Interviewer: The target is a DUF7793 domain-containing protein from Candidatus Amesbacteria: MPNQVFLGEDGFIHNIVQGDQDATAAQYIHDQTVKLASQLSVSNRPIKILSDLTDIGKVDSNARRIASNIIQETEVNKVAIFGGNRLMRHMVNLVIKATGKTDRVRYFDAFDQAISWLKS

The starting design is a 73-residue minibinder: SLSLLVVVALLLIMMLFSAFVQDDPSEEAMEEVLDSMREFLEQAGVSDDKIERVIEEIRRIMKEYMKEKEDED

How does it sit?

Designer: Its first helix lays mostly hydrophobic side chains along the target, while the backbones of binder L2 and L4 hydrogen-bond to target V76 and T74. Its other two helices cover the target stretch from L87 to T99. Structures and outcomes here all come from evaluating computer models, not from measurement.

Interviewer: What does A29S do in the first round?

Designer: Predicted binding is unchanged. Neither alanine nor serine keeps a steady hold on the target from this spot in helix 2, so the starting design remains the current lead.

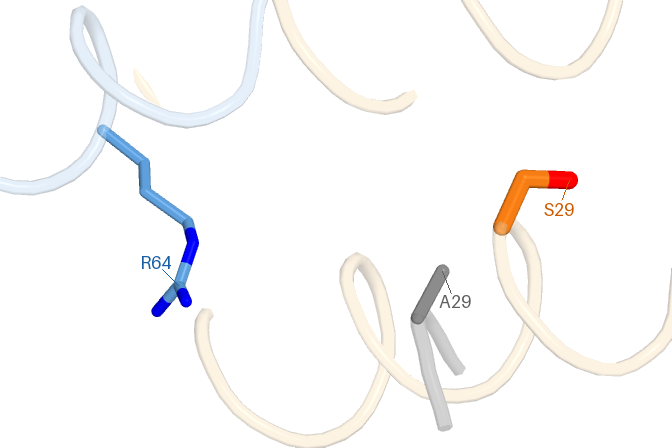
A29S near target R64, with the old side chain gray, the new one orange and target residues blue. Throughout, dashed lines are the polar contacts of just the one model drawn; some don't hold up in repeat predictions, and the text doesn't count them.

Interviewer: And L4Q/F40M?

Designer: Predicted affinity falls. Polar Q4 keeps a hydrogen bond to target T74 but gives up leucine's contacts with V34, A37, I70 and V76. M40 lets go of target V95 and T99, and the pose shifts. Either loss could be responsible.

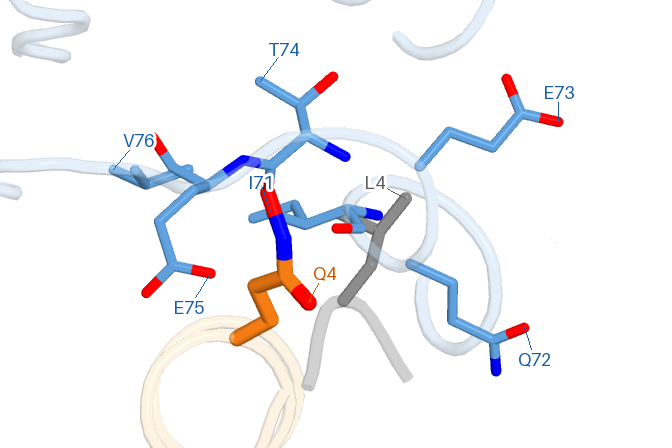
L4Q beside target I71 through V76, with the old binder overlaid on the new pose.

Interviewer: What about F40A/L41H?

Designer: The pair is far less likely to bind, by the model. No reliable pose emerges. Removing the ring from target V95 and T99 while adding a polar neighbor plausibly spoils a hydrophobic patch.

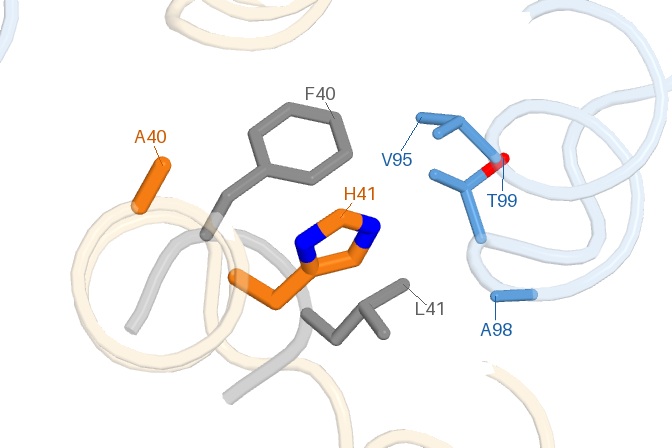
F40A/L41H with target V95, A98 and T99.

Interviewer: How does S18N/A19D fare?

Designer: Predicted affinity holds level. In helix 1, N18 hydrogen-bonds to the backbone of target I56 and touches M88, while position 19 trades target V59 for K58. Neither mutation is kept.

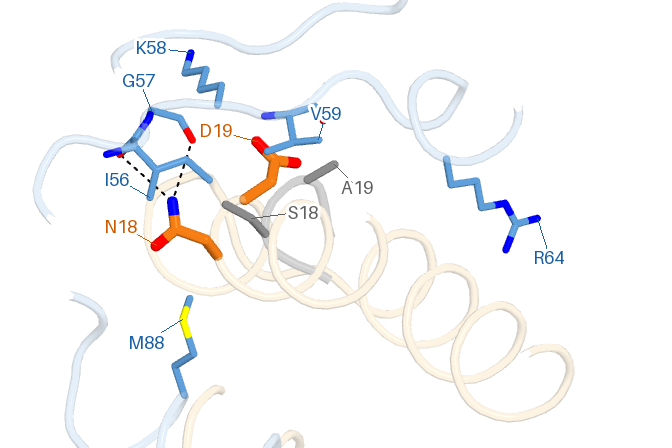
S18N/A19D with target I56 through V59, R64 and M88.

Interviewer: And L16M?

Designer: It is predicted to bind about as well. Methionine keeps leucine's contact with target R64 and adds V59, but binder E32 loses its salt bridge to R64. The current lead stays.

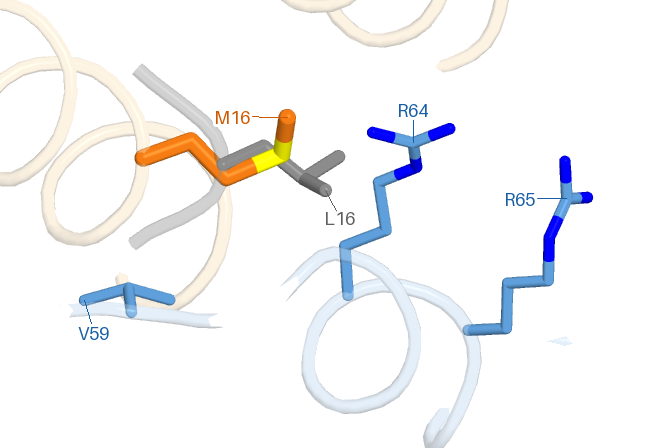
L16M with target V59, R64 and R65.

Interviewer: What happens with E32D?

Designer: Predicted binding is again unchanged. The shorter acid on helix 2 still pairs with target R64, so either length seems to serve. E32 stays.

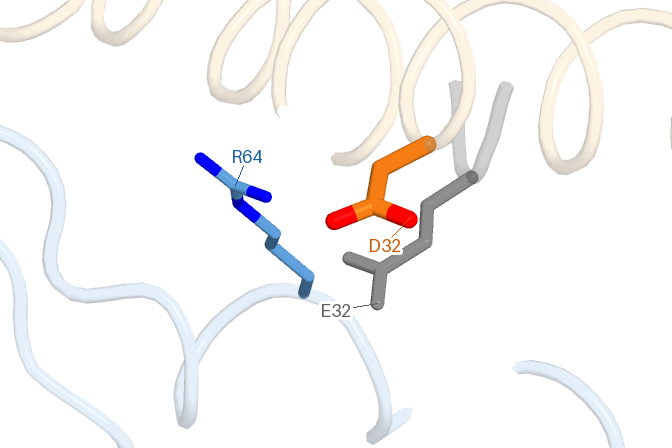
E32D with target R64.

Interviewer: And Q22R/L41M?

Designer: Predicted affinity hardly moves. Both original residues only graze the target. R22 hydrogen-bonds to the backbone of target I56 and M41 meets V95, but these contacts bring no net gain, and the pair is dropped.

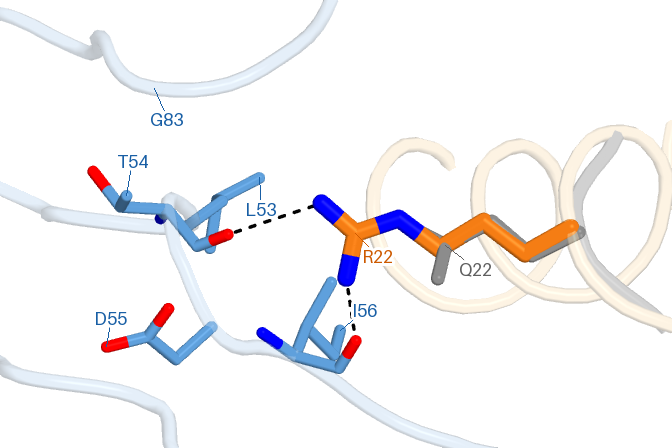
Q22R near target L53 through I56 and G83, with the old binder overlaid on the new pose.

Interviewer: What does M14Y/Q22Y do?

Designer: The model finds it about as likely to bind. Y14 keeps target L53 and V92, exchanging I81 for I56 and M88, while Y22 leans on K58 and hydrogen-bonds to N85. The rings seem tolerated, but are not carried forward.

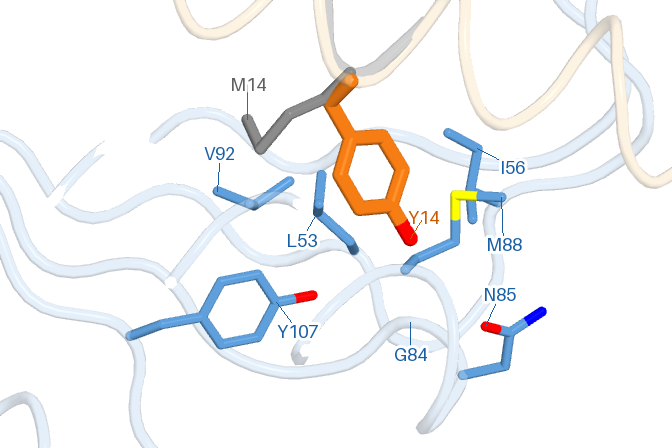
M14Y with target L53, I56, N85, M88 and V92.

Interviewer: How about L2F/L41M?

Designer: Predicted binding is improved, making this the current lead. In the opening loop, F2 keeps the backbone bond and leucine's contacts with target V76, R104 and V105, and also reaches V79. M41 only brushes the target, as leucine did. That points toward the larger ring, though neither mutation is tested alone.

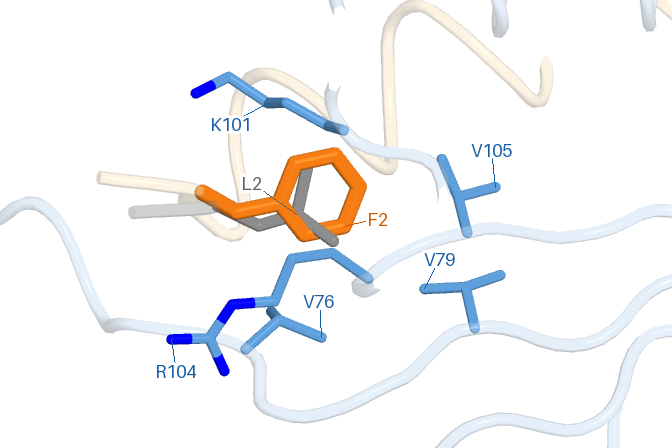
L2F with target V76, V79, K101, R104 and V105.

Interviewer: And F2K/L10V on that design?

Designer: Predicted affinity falls sharply. K2 loses the ring's contacts and the backbone bond, V10 no longer reaches target I81, and the pose shifts. A positive charge may sit badly among the target's valines and R104, but shortening position 10 could matter too.

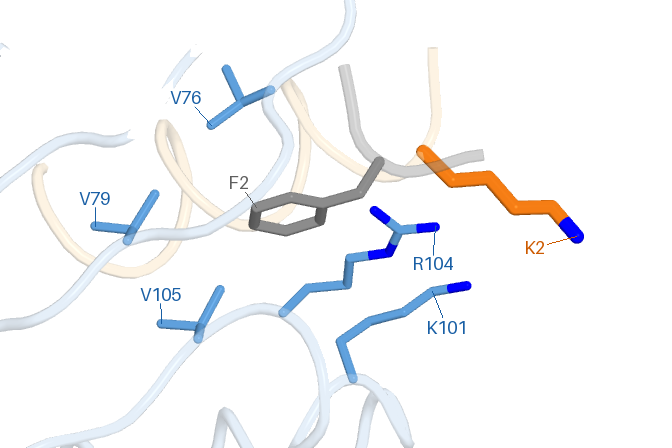
F2K with target V76, V79, K101, R104 and V105.

Interviewer: What does Y65R do?

Designer: It is predicted to bind worse. From helix 3, arginine still touches target L87, perhaps less snugly than a ring. Distant binder F2 also loses side-chain contact with target V76 and V79, which the local change doesn't explain.

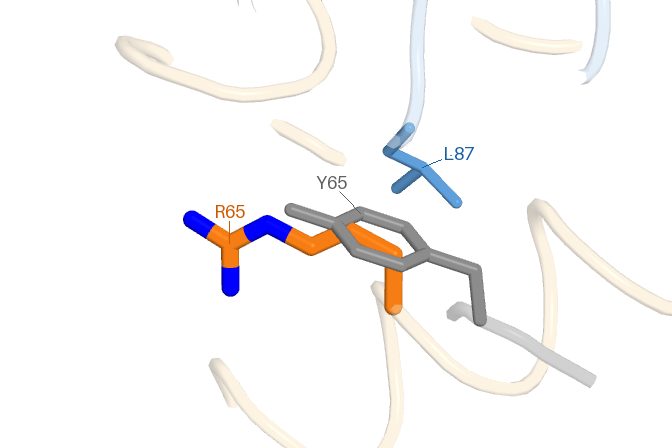
Y65R with target L87.

Interviewer: And L10A?

Designer: Predicted binding is greatly reduced. Alanine still touches target I81, but the pose shifts and binder F2 loses its backbone bond to target V76. Leucine's bulk probably helps seat helix 1, which would also fit the L10V round.

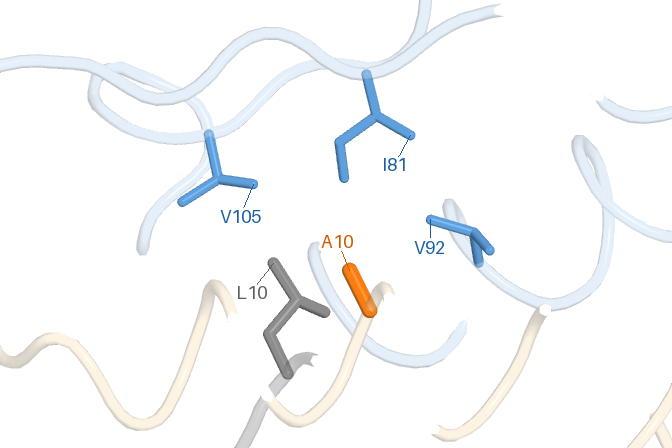
L10A with target I81, V92 and V105.

Interviewer: What about V8F?

Designer: This mutation is predicted to stabilize the complex and joins the current lead. Valine touches target H30, whereas phenylalanine extends along that helix to T33 and V34. The ring likely covers surface that valine leaves open.

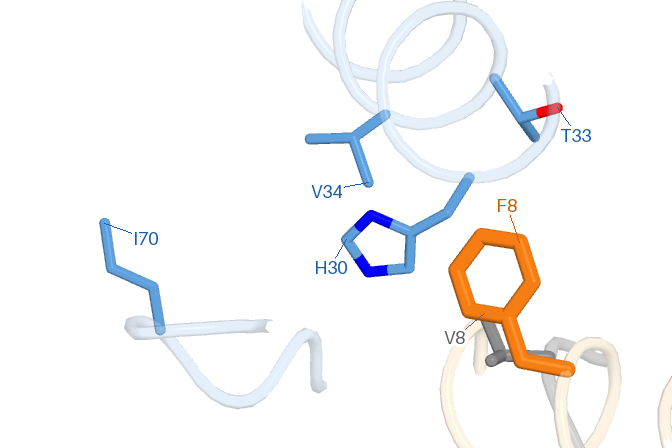
V8F with target H30, T33, V34 and I70.

Interviewer: And F2H/V7P?

Designer: The design is predicted to bind much worse. H2 has no lasting target contact, and binder L4 loses target V34, T74 and V76. P7 retains valine's contacts with target V76 and V79, but proline lacks a backbone NH and may distort helix 1. Either mutation could unseat this end.

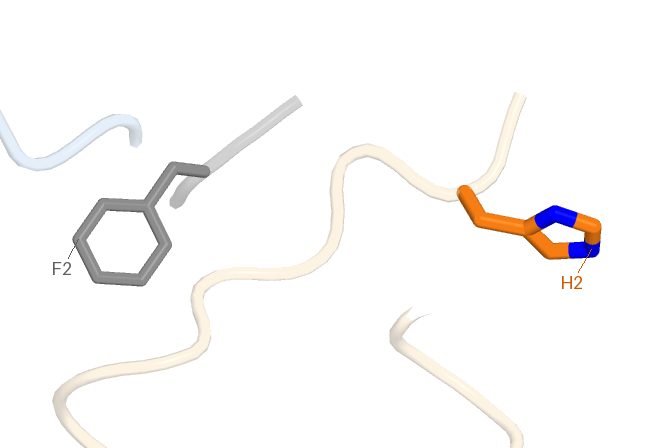
F2H, with the old binder overlaid on the new pose and no target residue close enough to draw.

Interviewer: How does L4H/F17M/E32D fare?

Designer: It is predicted to destabilize the complex severely. The pose shifts, and H4 leaves target V34, T74 and V76 for Q72. M17 keeps target M88 but loses L87 and M91, and D32 scarcely reaches R64. Since E32D alone was neutral earlier, the other two are likelier causes.

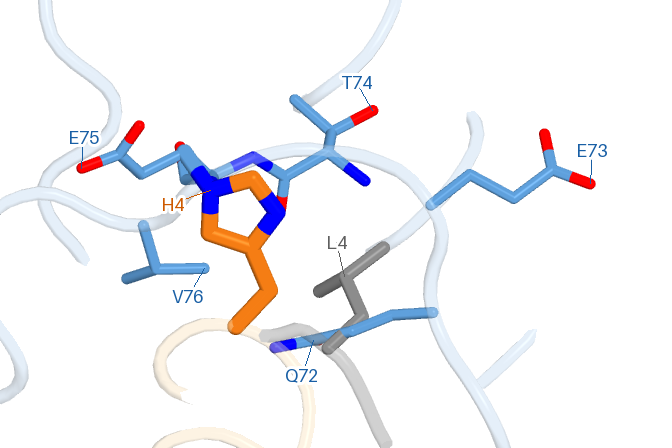
L4H beside target Q72 through V76, with the old binder overlaid on the new pose.

Interviewer: And F17Y?

Designer: Predicted affinity drops. Tyrosine touches the same target L87, M88 and M91, so the contacts offer little explanation. Its hydroxyl may be costly to bury in such greasy surroundings.

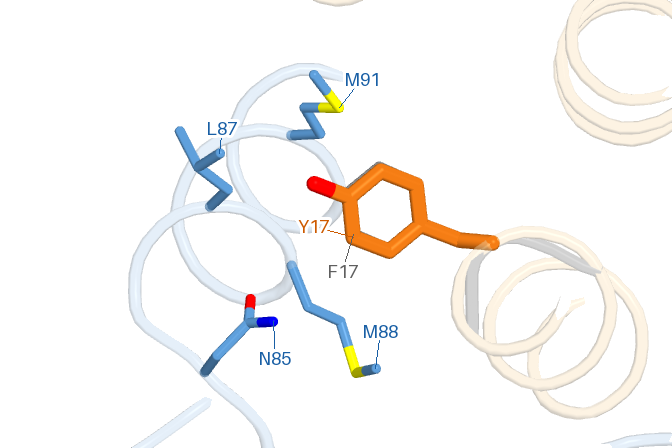
F17Y with target N85, L87, M88 and M91.

Interviewer: What does L4I/A19V do?

Designer: By the model, binding becomes far less likely. Yet I4 keeps leucine's contacts and backbone bond and adds target T33 and Q72, while V19 closes in on V59. The contacts don't account for this. Both new residues branch near the backbone, which may strain the helix.

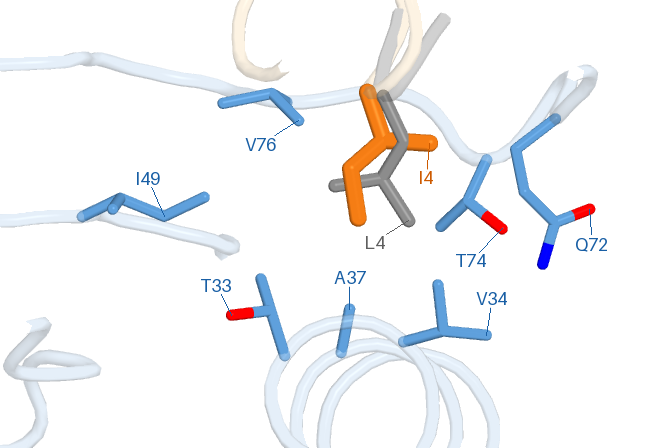
L4I with target T33, V34, Q72, T74 and V76.

Interviewer: And L5G/S18N/A44M?

Designer: Predicted affinity rises, and all three mutations are kept. G5 gives up a backbone bond to target Q72. N18 stays against target I56 and hydrogen-bonds to the backbone of G57, while M44 in helix 2 extends from target T99 to K101. The credit can't be divided, and S18N brought no gain earlier alongside A19D.

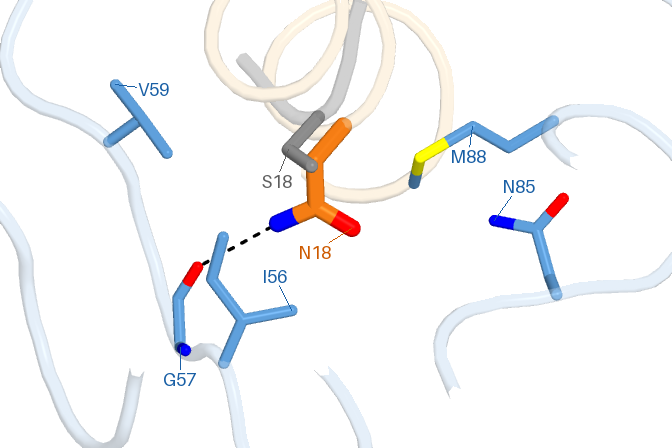
S18N with target I56, G57, V59, N85 and M88.

Interviewer: Which design is best overall?

Designer: The one carrying L2F/L5G/V8F/S18N/L41M/A44M, which has a confidently modelled interface and is predicted to bind far better than the start: SFSLGVVFALLLIMMLFNAFVQDDPSEEAMEEVLDSMREFMEQMGVSDDKIERVIEEIRRIMKEYMKEKEDED

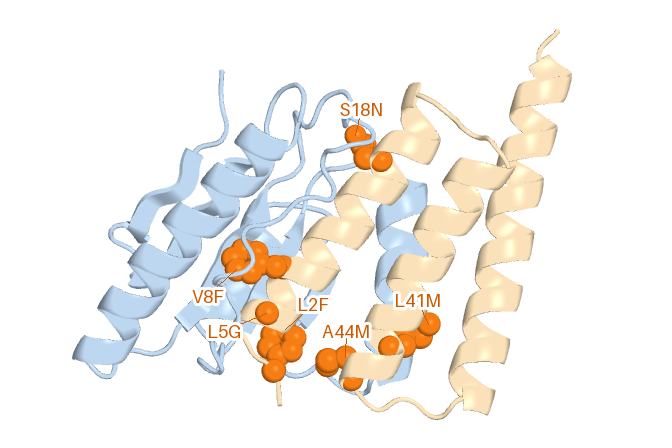
The final complex, with the target pale blue, the binder pale orange and side chains that differ from the start as orange spheres.

Interviewer: So what does this target want from a binder?

Designer: The predictions favor hydrophobic side chains of particular shapes. At the binder's N-terminal end, that means phenylalanine at 2 against target V76, V79 and V105, and leucine at 4 against V34, with their backbone bonds to V76 and T74 intact. Helix 1 does best with phenylalanine at 8 along target H30 to V34, leucine at 10, and phenylalanine at 17 against L87, M88 and M91. Beyond it, the best design keeps F40 over target V95 and T99, Y65 beside L87, and an acid at 32 facing R64.

The predictions argue against shrinking position 10, a hydroxyl on ring 17 and arginine at 65. From combined mutations only, they also disfavor polar residues at 2 or 4, losing the ring at 40, proline at 7, and isoleucine at 4 with valine at 19. Extra contacts, including hydrogen bonds around positions 18 and 22, do not reliably improve predicted binding.